Reading a Designed Interface One Mutation at a Time

The target is a 4'-phosphopantetheinyl transferase domain-containing protein from Pseudomonadota.

Target sequence: MKLNNDLKLWLNHNPQQDNKKAKIYSDGILHQLLSDACPESAPFKIKRNQNGKPYTEAAIYFSYSHSRRAYLYGLSKHGAIGLDIENTNKPRDFMALSQRYFHVDERQQMQDLQPQDRRLFFYRLWTRKEAWCKLSGGVLWYYLGRSVLADQVQTENQHTVYLNDLTDIKGFAAAMATHFIADRCPINVIK

Starting binder sequence: SDEEKAIRRLIEMLEPFPELIFQDSDDDDSQLARRLFNHLEQLVESHPEFEPALKSLMKKVRKYI

Predicted structure:
């Protein structure tokens, strides 16, 4: 029984340690997910826009992202989506990065946080910016200075973007961006 | 134009060079650097008036690819 066939999310812990094998494995998963969702359009030709965002001409939208061995996939029949996942244990100079590149309100919140809370907050903001960027098929560096503190933001053309934190992925931050209200969408784990 | 303003803001944002973003030599940072490099290259083609600044940034970014 399909509970919600307009938007589905999957997480796979990719078993391949070699980068080339890991890519082949993840491409196989994406192909299978597309074929299951839209069998009448198989085989799929994956195209890319000028900024590298993958798409297909079939009536299905998708996004995927990985960090370390965590691979996140999303398929939507309702509209475009953007996904991002990031390992939160990677060290960075979070204050220097946020103070240099983030929106002034985000910089203020980073300053107000205790140092031990800054890592996870930084990755929450980063994944939202990347997800928004991927939703639009854009270029990350034009999104770093945009505030993603609110769960709803506006494009230059006054289109609403809904930002959803995808929680419960231990060791990772993840986000989804959509132009539609996404109901609670469980993440299906692929073994 | 609005596009010229966006490119000027991008150049200003990336000055000084964004070593802060590319602090490790892992795959994630290398791919991020490649995404930036490819975009700067496209901008040189479409907006040659910014070429000196864009090429300077491209040289710095290449070190992290």
């Amino acid at each position: 029984m399909k509970l919600n066939n307009d938007l589905k999310l999957w997480l796979n812990h990719n078993p391949q340690q070699d980068n080339k094998k890991a890519k082949i494995y993840s491409d196989g998963i994406l192909h299978q997910l597309l074929s299951d969702a839209c069998p009448e359009s198989a085989p799929f030709k994956i195209k890319r826009n000028q900024n590298g965002k993958p798409y297909t001409e079939a009536a299905i939208y998708f996004s995927y992202s990985h960090s370390r061995r965590a691979y996140l996939y999303g398929l939507s029949k309702h509209g475009a989506i953007g996904l991002d996942i990031e390992n939160t244990n990677k060290p960075r100079d979070f204050m220097a990065l946020s103070q240099r590149y983030f929106h002034v309100d985000e910089r203020q919140q980073m300053q107000d946080l205790q140092p031990q809370d800054r890592r996870l907050f930084f990755y929450r903001l980063w994944t939202r910016k990347e997800a928004w960027c991927k939703l639009s098929g854009g270029v990350l560096w034009y999104y770093l200075g945009r505030s993603v503190l609110a769960d709803q933001v506006q494009t230059e053309n006054q289109h609403t973007v809904y930002l959803n934190d995808l929680t419960d992925i231990k060791g990772f931050a993840a986000a989804m961006a959509t132009h539609f209200i996404a109901d609670r969408c469980p993440i299906n784990v692929i073994k | 134009s609005d596009e010229e303003k966006a490119i000027r803001r991008l150049i200003e944002m990336l000055e000084p060079f964004p070593e802060l973003i590319f602090q490790d030599s892992d795959d994630d940072d290398s791919q991020l650097a490649r995404r930036l490099f490819n975009h700067l290259e496209q901008l040189v083609e479409s907006h040659p008036e910014f070429e000196p600044a864009l090429k300077s940034l491209m040289k710095k970014v290449r070190k992290y690819i």

Everything reported here, structures and outcomes alike, comes from computer prediction and not from laboratory measurement.

The first variant changes the binder's Leu43, on its second helix, to isoleucine. L43I: no real change in predicted binding. Leu43 sits at the margin of the interface, only just reaching the target's Tyr142, and Ile43 does the same. The two side chains are equally greasy and nearly equal in size, which probably explains the result. The starting design remains the running best.

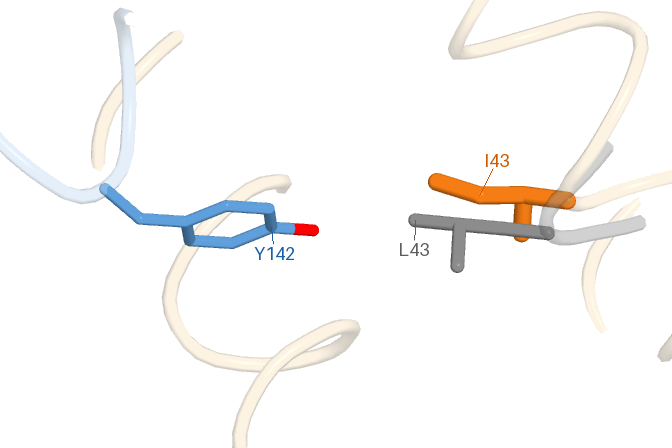
The mutation L43I beside the target's Tyr142, with the old side chain in gray, the new one in orange and the target's residues in blue. Only one of the repeated predictions is pictured each time, with dashes for its possible hydrogen bonds; the description keeps to bonds found in a majority of the models.

The next variant changes Asp24, in the loop between the binder's helices, to asparagine. Bottom line on D24N: improved binding, as modelled. Asp24 lies against the target's Lys90. Asn24 keeps that contact, and its side chain adds a hydrogen bond to the backbone of Pro91. Nearby, the binder's Asp28 now forms a salt bridge with Lys90. The likely reason for the gain is that a neutral amide can still hydrogen-bond here, while the neighboring aspartates supply the negative charge. D24N is carried forward in the new running best.

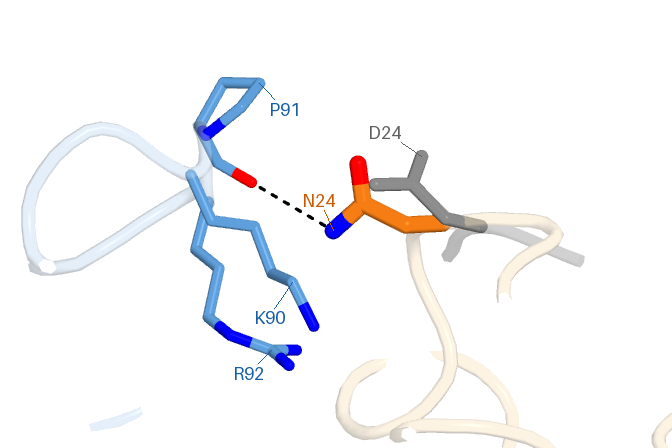
The mutation D24N near the target's Lys90, Pro91 and Arg92.

Three mutations on the second helix come together in the next variant: D27N, L32N and R35N. Mutant D27N, L32N, R35N; the target binding is predicted to be greatly diminished. Asn27 gains a hydrogen bond to the target's His66. Leu32, however, had rested on Trp126 and Trp141, and Asn32 instead hydrogen-bonds to Glu130. Arg35 had held Glu130 in a salt bridge, and Asn35 makes only slight contact with Asn51. The loss of greasy contact and of a charge pair probably outweighs the new hydrogen bonds, though the three effects cannot be separated. The running best is unchanged.

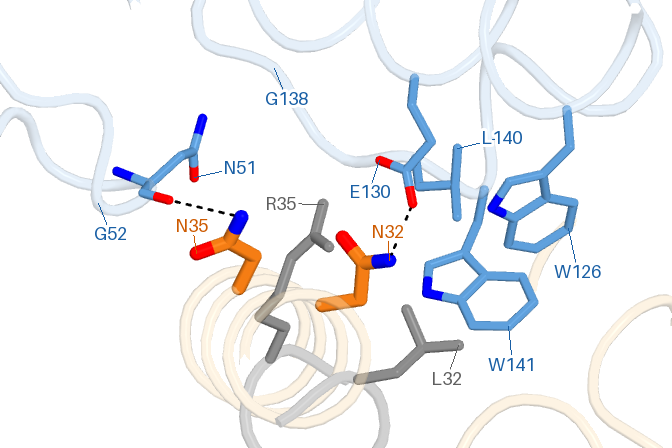
The mutations L32N and R35N, with the target's Trp126, Glu130, Leu140 and Trp141 among the residues shown.

The next variant combines L20K in the loop with D28E and L36V on the second helix. L20K, D28E, L36V: a worse binder, by prediction. Leu20 had covered Ala96, Leu97 and Arg100 of the target, whereas Lys20 turns to a salt bridge with Asp93. Glu28 keeps the salt bridge to Lys90 and adds a hydrogen bond to Ser67. Val36 still touches Trp141, but the binder's Leu32 loses both Trp126 and Trp141. The new polar contacts perhaps do not repay the lost greasy ones. No single mutation can be blamed, and the running best stands.

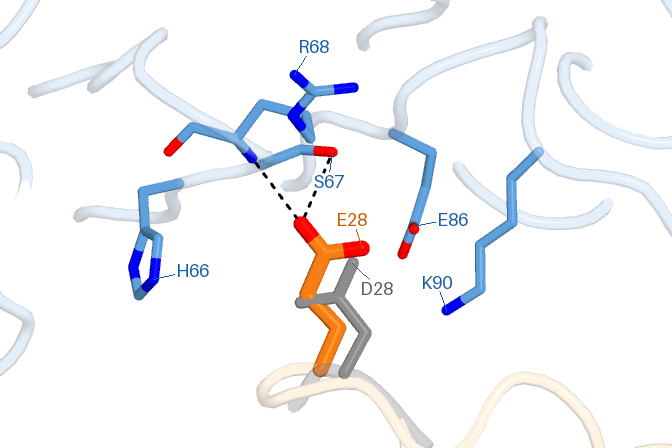
The mutation D28E near the target's Ser67, Arg68, Glu86 and Lys90.

The next variant joins L20K to two changes on the second helix, L32Q and L36F. Bottom line on L20K, L32Q, L36F: much poorer binding, as computed. Lys20 now only grazes Arg92, a residue of like charge. Gln32 exchanges the tryptophan contacts of Leu32 for a hydrogen bond to Glu130, while Phe36 keeps Trp141 and adds Val139. The whole binder shifts on the target, and the salt bridges from Asp28 to Lys90 and from Arg35 to Glu130 disappear. Polar side chains in place of two leucines may contribute, but the shift affects everything at once. The running best is kept.

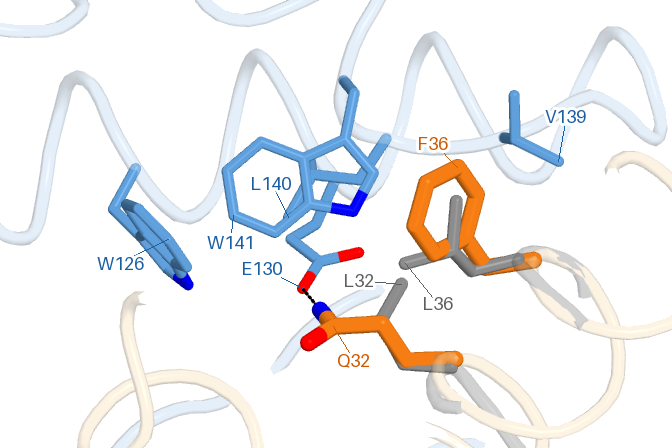
The mutations L32Q and L36F near the target's Trp126, Glu130, Val139, Leu140 and Trp141, with the old binder laid onto the new pose.

The next variant changes Ile21, in the loop, to valine. Mutant I21V; the target binding is predicted to be enhanced. Val21 keeps the backbone hydrogen bond to Arg92 and the contact with Leu97, but gives up those with Tyr101 and Trp141. On the first helix, Leu14 gains Trp141 and the backbone of Met13 bonds to that of Tyr101; Phe17, in the loop, gains Tyr101. Leu32 loses both tryptophans. With contacts both won and lost, the list does not clearly explain the improvement. I21V joins D24N in the new running best.

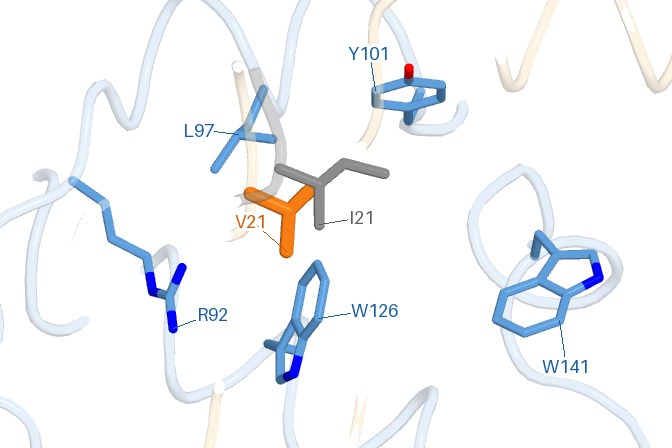
The mutation I21V near the target's Arg92, Leu97, Tyr101, Trp126 and Trp141.

The next variant carries L14Y on the first helix, V21E in the loop and H39V on the second helix. L14Y, V21E, H39V: a far worse binder, by prediction. Tyr14 reaches more of the target than Leu14 did, touching Tyr101 and Leu144 as well as Trp141. Glu21 forms a salt bridge with Arg92 but leaves Leu97, and Val39 keeps Val139 while losing Trp141. Asp28 also loses its salt bridge to Lys90. A charged group may suit position 21 poorly despite its new partner, but the three mutations are not separated. The running best is unchanged.

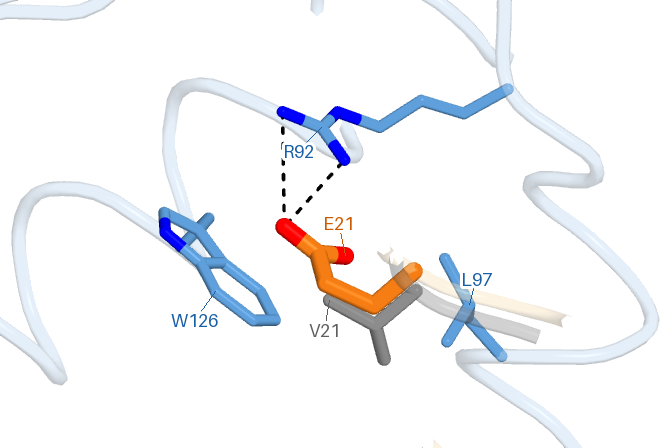
The mutation V21E near the target's Arg92, Leu97 and Trp126.

The next variant combines L20I in the loop with D28V and L32F on the second helix. Bottom line on L20I, D28V, L32F: much poorer binding, as modelled. The prediction settles on no trustworthy placement for this binder, so its new contacts cannot be read. In the running best, Leu20 covers Leu97, Asp28 pairs with Lys90 and hydrogen-bonds to Ser67, and Leu32 lies on Leu140. Valine cannot replace the charge of Asp28, which may be part of the trouble. The running best stands.

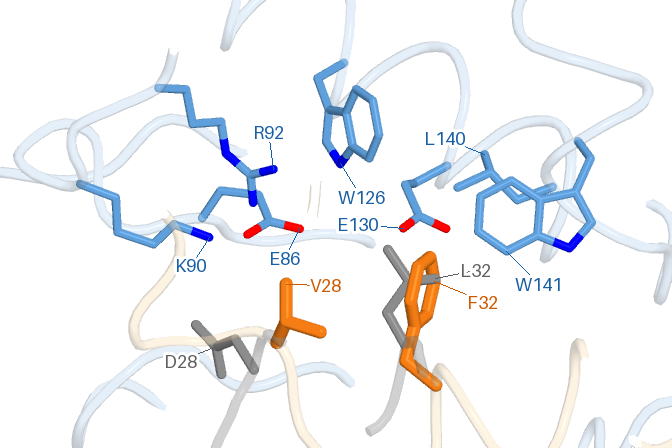
The mutations D28V and L32F, with the target's Glu86, Lys90, Trp126, Glu130 and Leu140 among the residues shown.

The next variant changes Asp29, near the start of the second helix, to leucine. Mutant D29L; the target binding is predicted to be greatly diminished. Asp29 forms salt bridges with both Lys90 and Arg92, while Leu29 merely lies against Arg92. The damage spreads into the loop, where Val21 loses its backbone hydrogen bond to Arg92 and Asn24 loses its contacts with Lys90 and Pro91. Since this is a single mutation, the inference is fairly clean: two positive target residues want a negative partner here. The running best is kept.

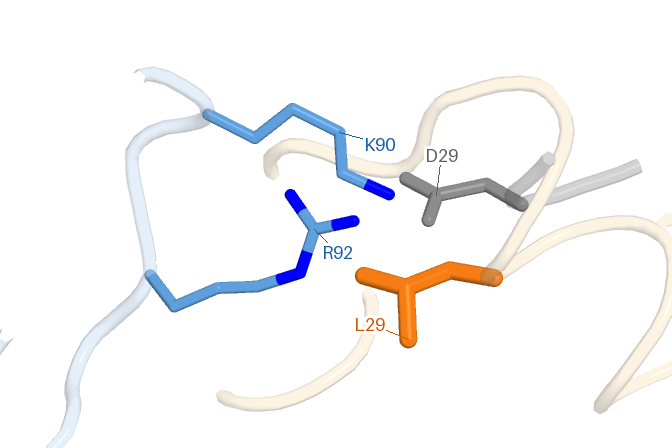
The mutation D29L beside the target's Lys90 and Arg92.

The next variant changes His39, on the second helix, to arginine. H39R: a worse binder, by prediction. Arg39 touches the same two target residues as His39, Val139 and Trp141. Elsewhere, Leu32 gains Trp126, while Leu10 on the first helix loses Tyr142. These small shifts hardly explain the result; the cost of placing a full positive charge on a largely greasy patch is one possibility. The running best is unchanged.

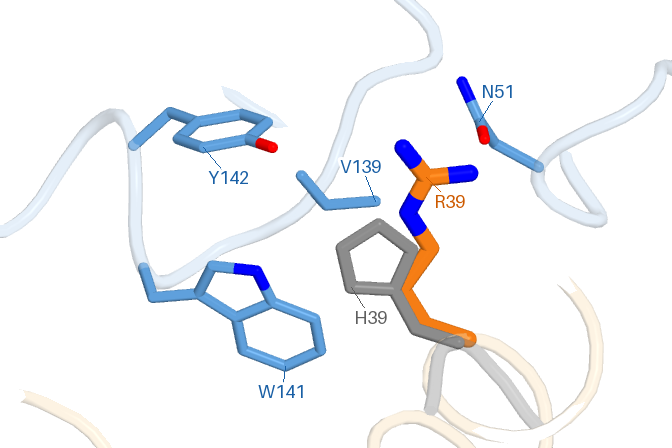
The mutation H39R near the target's Asn51, Val139, Trp141 and Tyr142.

The next variant changes Leu32, on the second helix, to phenylalanine, this time alone. Bottom line on L32F: poorer binding, as computed. Phe32 keeps the contact with Leu140 and adds Trp126, so locally it gains. Yet Asp28 loses its salt bridge to Lys90, and Asn24 no longer touches that lysine. The bulkier ring may fit only at its neighbors' expense. The running best stands.

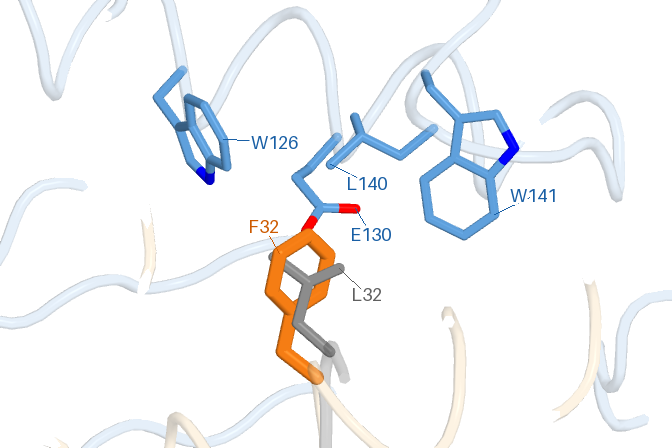
The mutation L32F near the target's Trp126, Glu130, Leu140 and Trp141.

The next variant joins F17A in the loop with D28Y and Q42N on the second helix. Mutant F17A, D28Y, Q42N; the target binding is predicted to be about the same. Ala17 keeps only a trace of Phe17's contact with Tyr101. Tyr28 gives up the salt bridge to Lys90 but hydrogen-bonds to Glu86, Trp126 and Glu130. Asn42, shorter than Gln42, loses the hydrogen bond to the backbone of Gln50. Gains and losses may simply offset one another. The running best is kept.

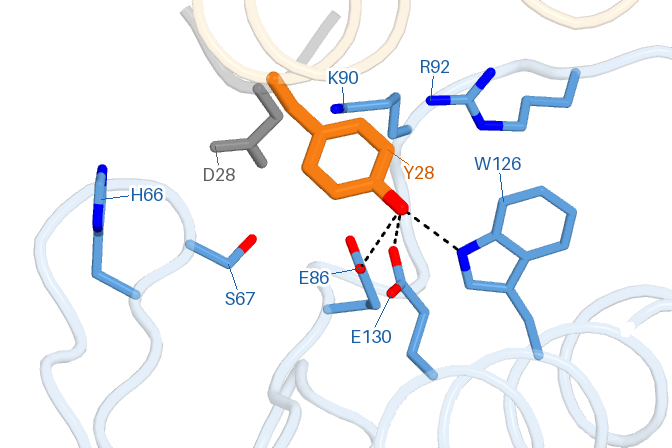
The mutation D28Y, with the target's Glu86, Lys90, Trp126 and Glu130 among the residues shown.

The next variant combines L20I in the loop with Q31D and H39Y on the second helix. L20I, Q31D, H39Y: a better binder, by prediction. Ile20 covers Ala96 as well as Leu97. Asp31 only brushes His66. Tyr39 exchanges Trp141 for Gly138 and Tyr142 while keeping Val139, and Ala6 on the first helix gains contact with Tyr142. A larger aromatic side chain at position 39 plausibly helps, but the three mutations share the credit. All three enter the new running best.

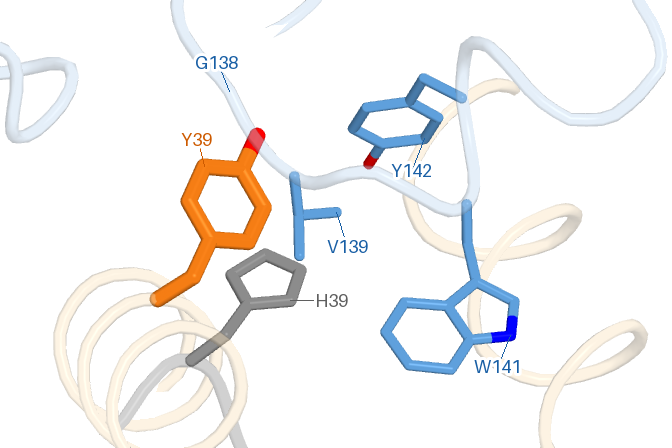
The mutation H39Y near the target's Gly138, Val139, Trp141 and Tyr142.

The next variant carries L14Y on the first helix, P18I in the loop and R35I on the second helix. Bottom line on L14Y, P18I, R35I: poorer binding, as modelled. Tyr14 still lies on Trp141, but Ile18 loses Pro18's contact with Tyr101. Ile35 cannot form the salt bridge that Arg35 makes with Glu130, a likely part of the cost. The binder also shifts, and Ala6 and Leu10 both lose Tyr142. The separate effects remain unknown, and the running best is unchanged.

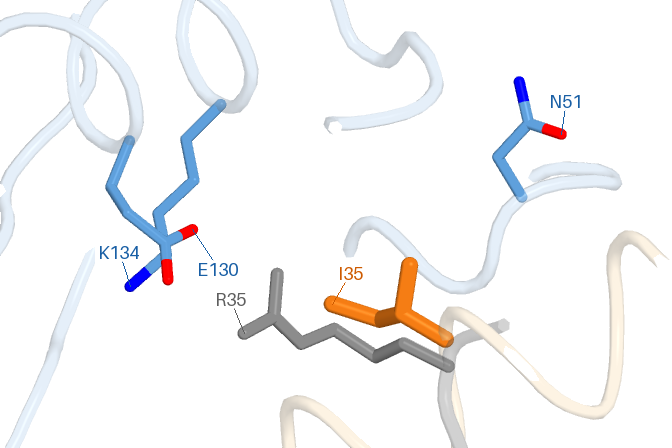
The mutation R35I near the target's Asn51, Glu130 and Lys134.

The next variant changes Pro16, in the loop just after the first helix, to glutamate. Mutant P16E; the target binding is predicted to be greatly diminished. Pro16 lies against Arg100 and bonds to it through its backbone. Glu16 replaces this with a salt bridge to the same arginine, an apparently sensible charge match. But Ala6 loses Tyr142 and Pro18 loses Tyr101, so the new pair probably does not repay what is lost around it. The running best stands.

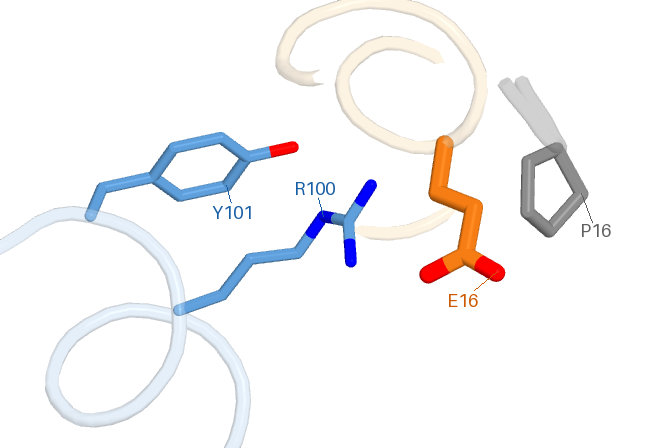
The mutation P16E near the target's Arg100 and Tyr101, with the old binder laid onto the new pose.

The overall best is therefore the variant carrying D24N, I21V, L20I, Q31D and H39Y, predicted to bind far better than the starting design.

Best binder sequence: SDEEKAIRRLIEMLEPFPEIVFQNSDDDDSDLARRLFNYLEQLVESHPEFEPALKSLMKKVRKYI

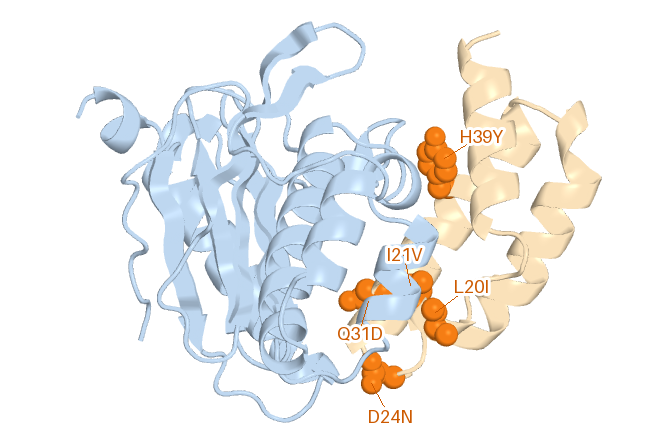
The whole complex, with the target in pale blue, the binder in pale orange and the side chains that differ from the start as orange spheres.

Taken together, the predictions favor a binder that meets this target with a greasy center and a charged rim. The center is the target's Trp141, Tyr142, Val139 and Leu140, met by Leu10, Leu14, Leu32, Leu36 and Tyr39. Position 32 favors leucine: phenylalanine alone is worse, and asparagine and glutamine appear only in much worse combinations. Position 39 seems to favor tyrosine, though that mutation came with two others; arginine alone is worse.

In the loop, position 20 favors a greasy side chain over Ala96 and Leu97. Lysine there appears only in losing combinations, while isoleucine appears in one success and one failure. Position 21 favors valine over isoleucine, and position 16 favors proline over glutamate.

At the rim, the target's Lys90 and Arg92 call for negative charge, most clearly at position 29. Asp28 also pairs with Lys90, but tyrosine there is tolerated in one combination. Position 24 favors asparagine over aspartate. Arg35 suits Glu130, and every variant that replaces it does worse, always alongside other changes.

What to avoid, then, is giving up greasy contact for a lone polar bond, removing the charge at position 29, or assuming that a new salt bridge pays for the contacts it displaces.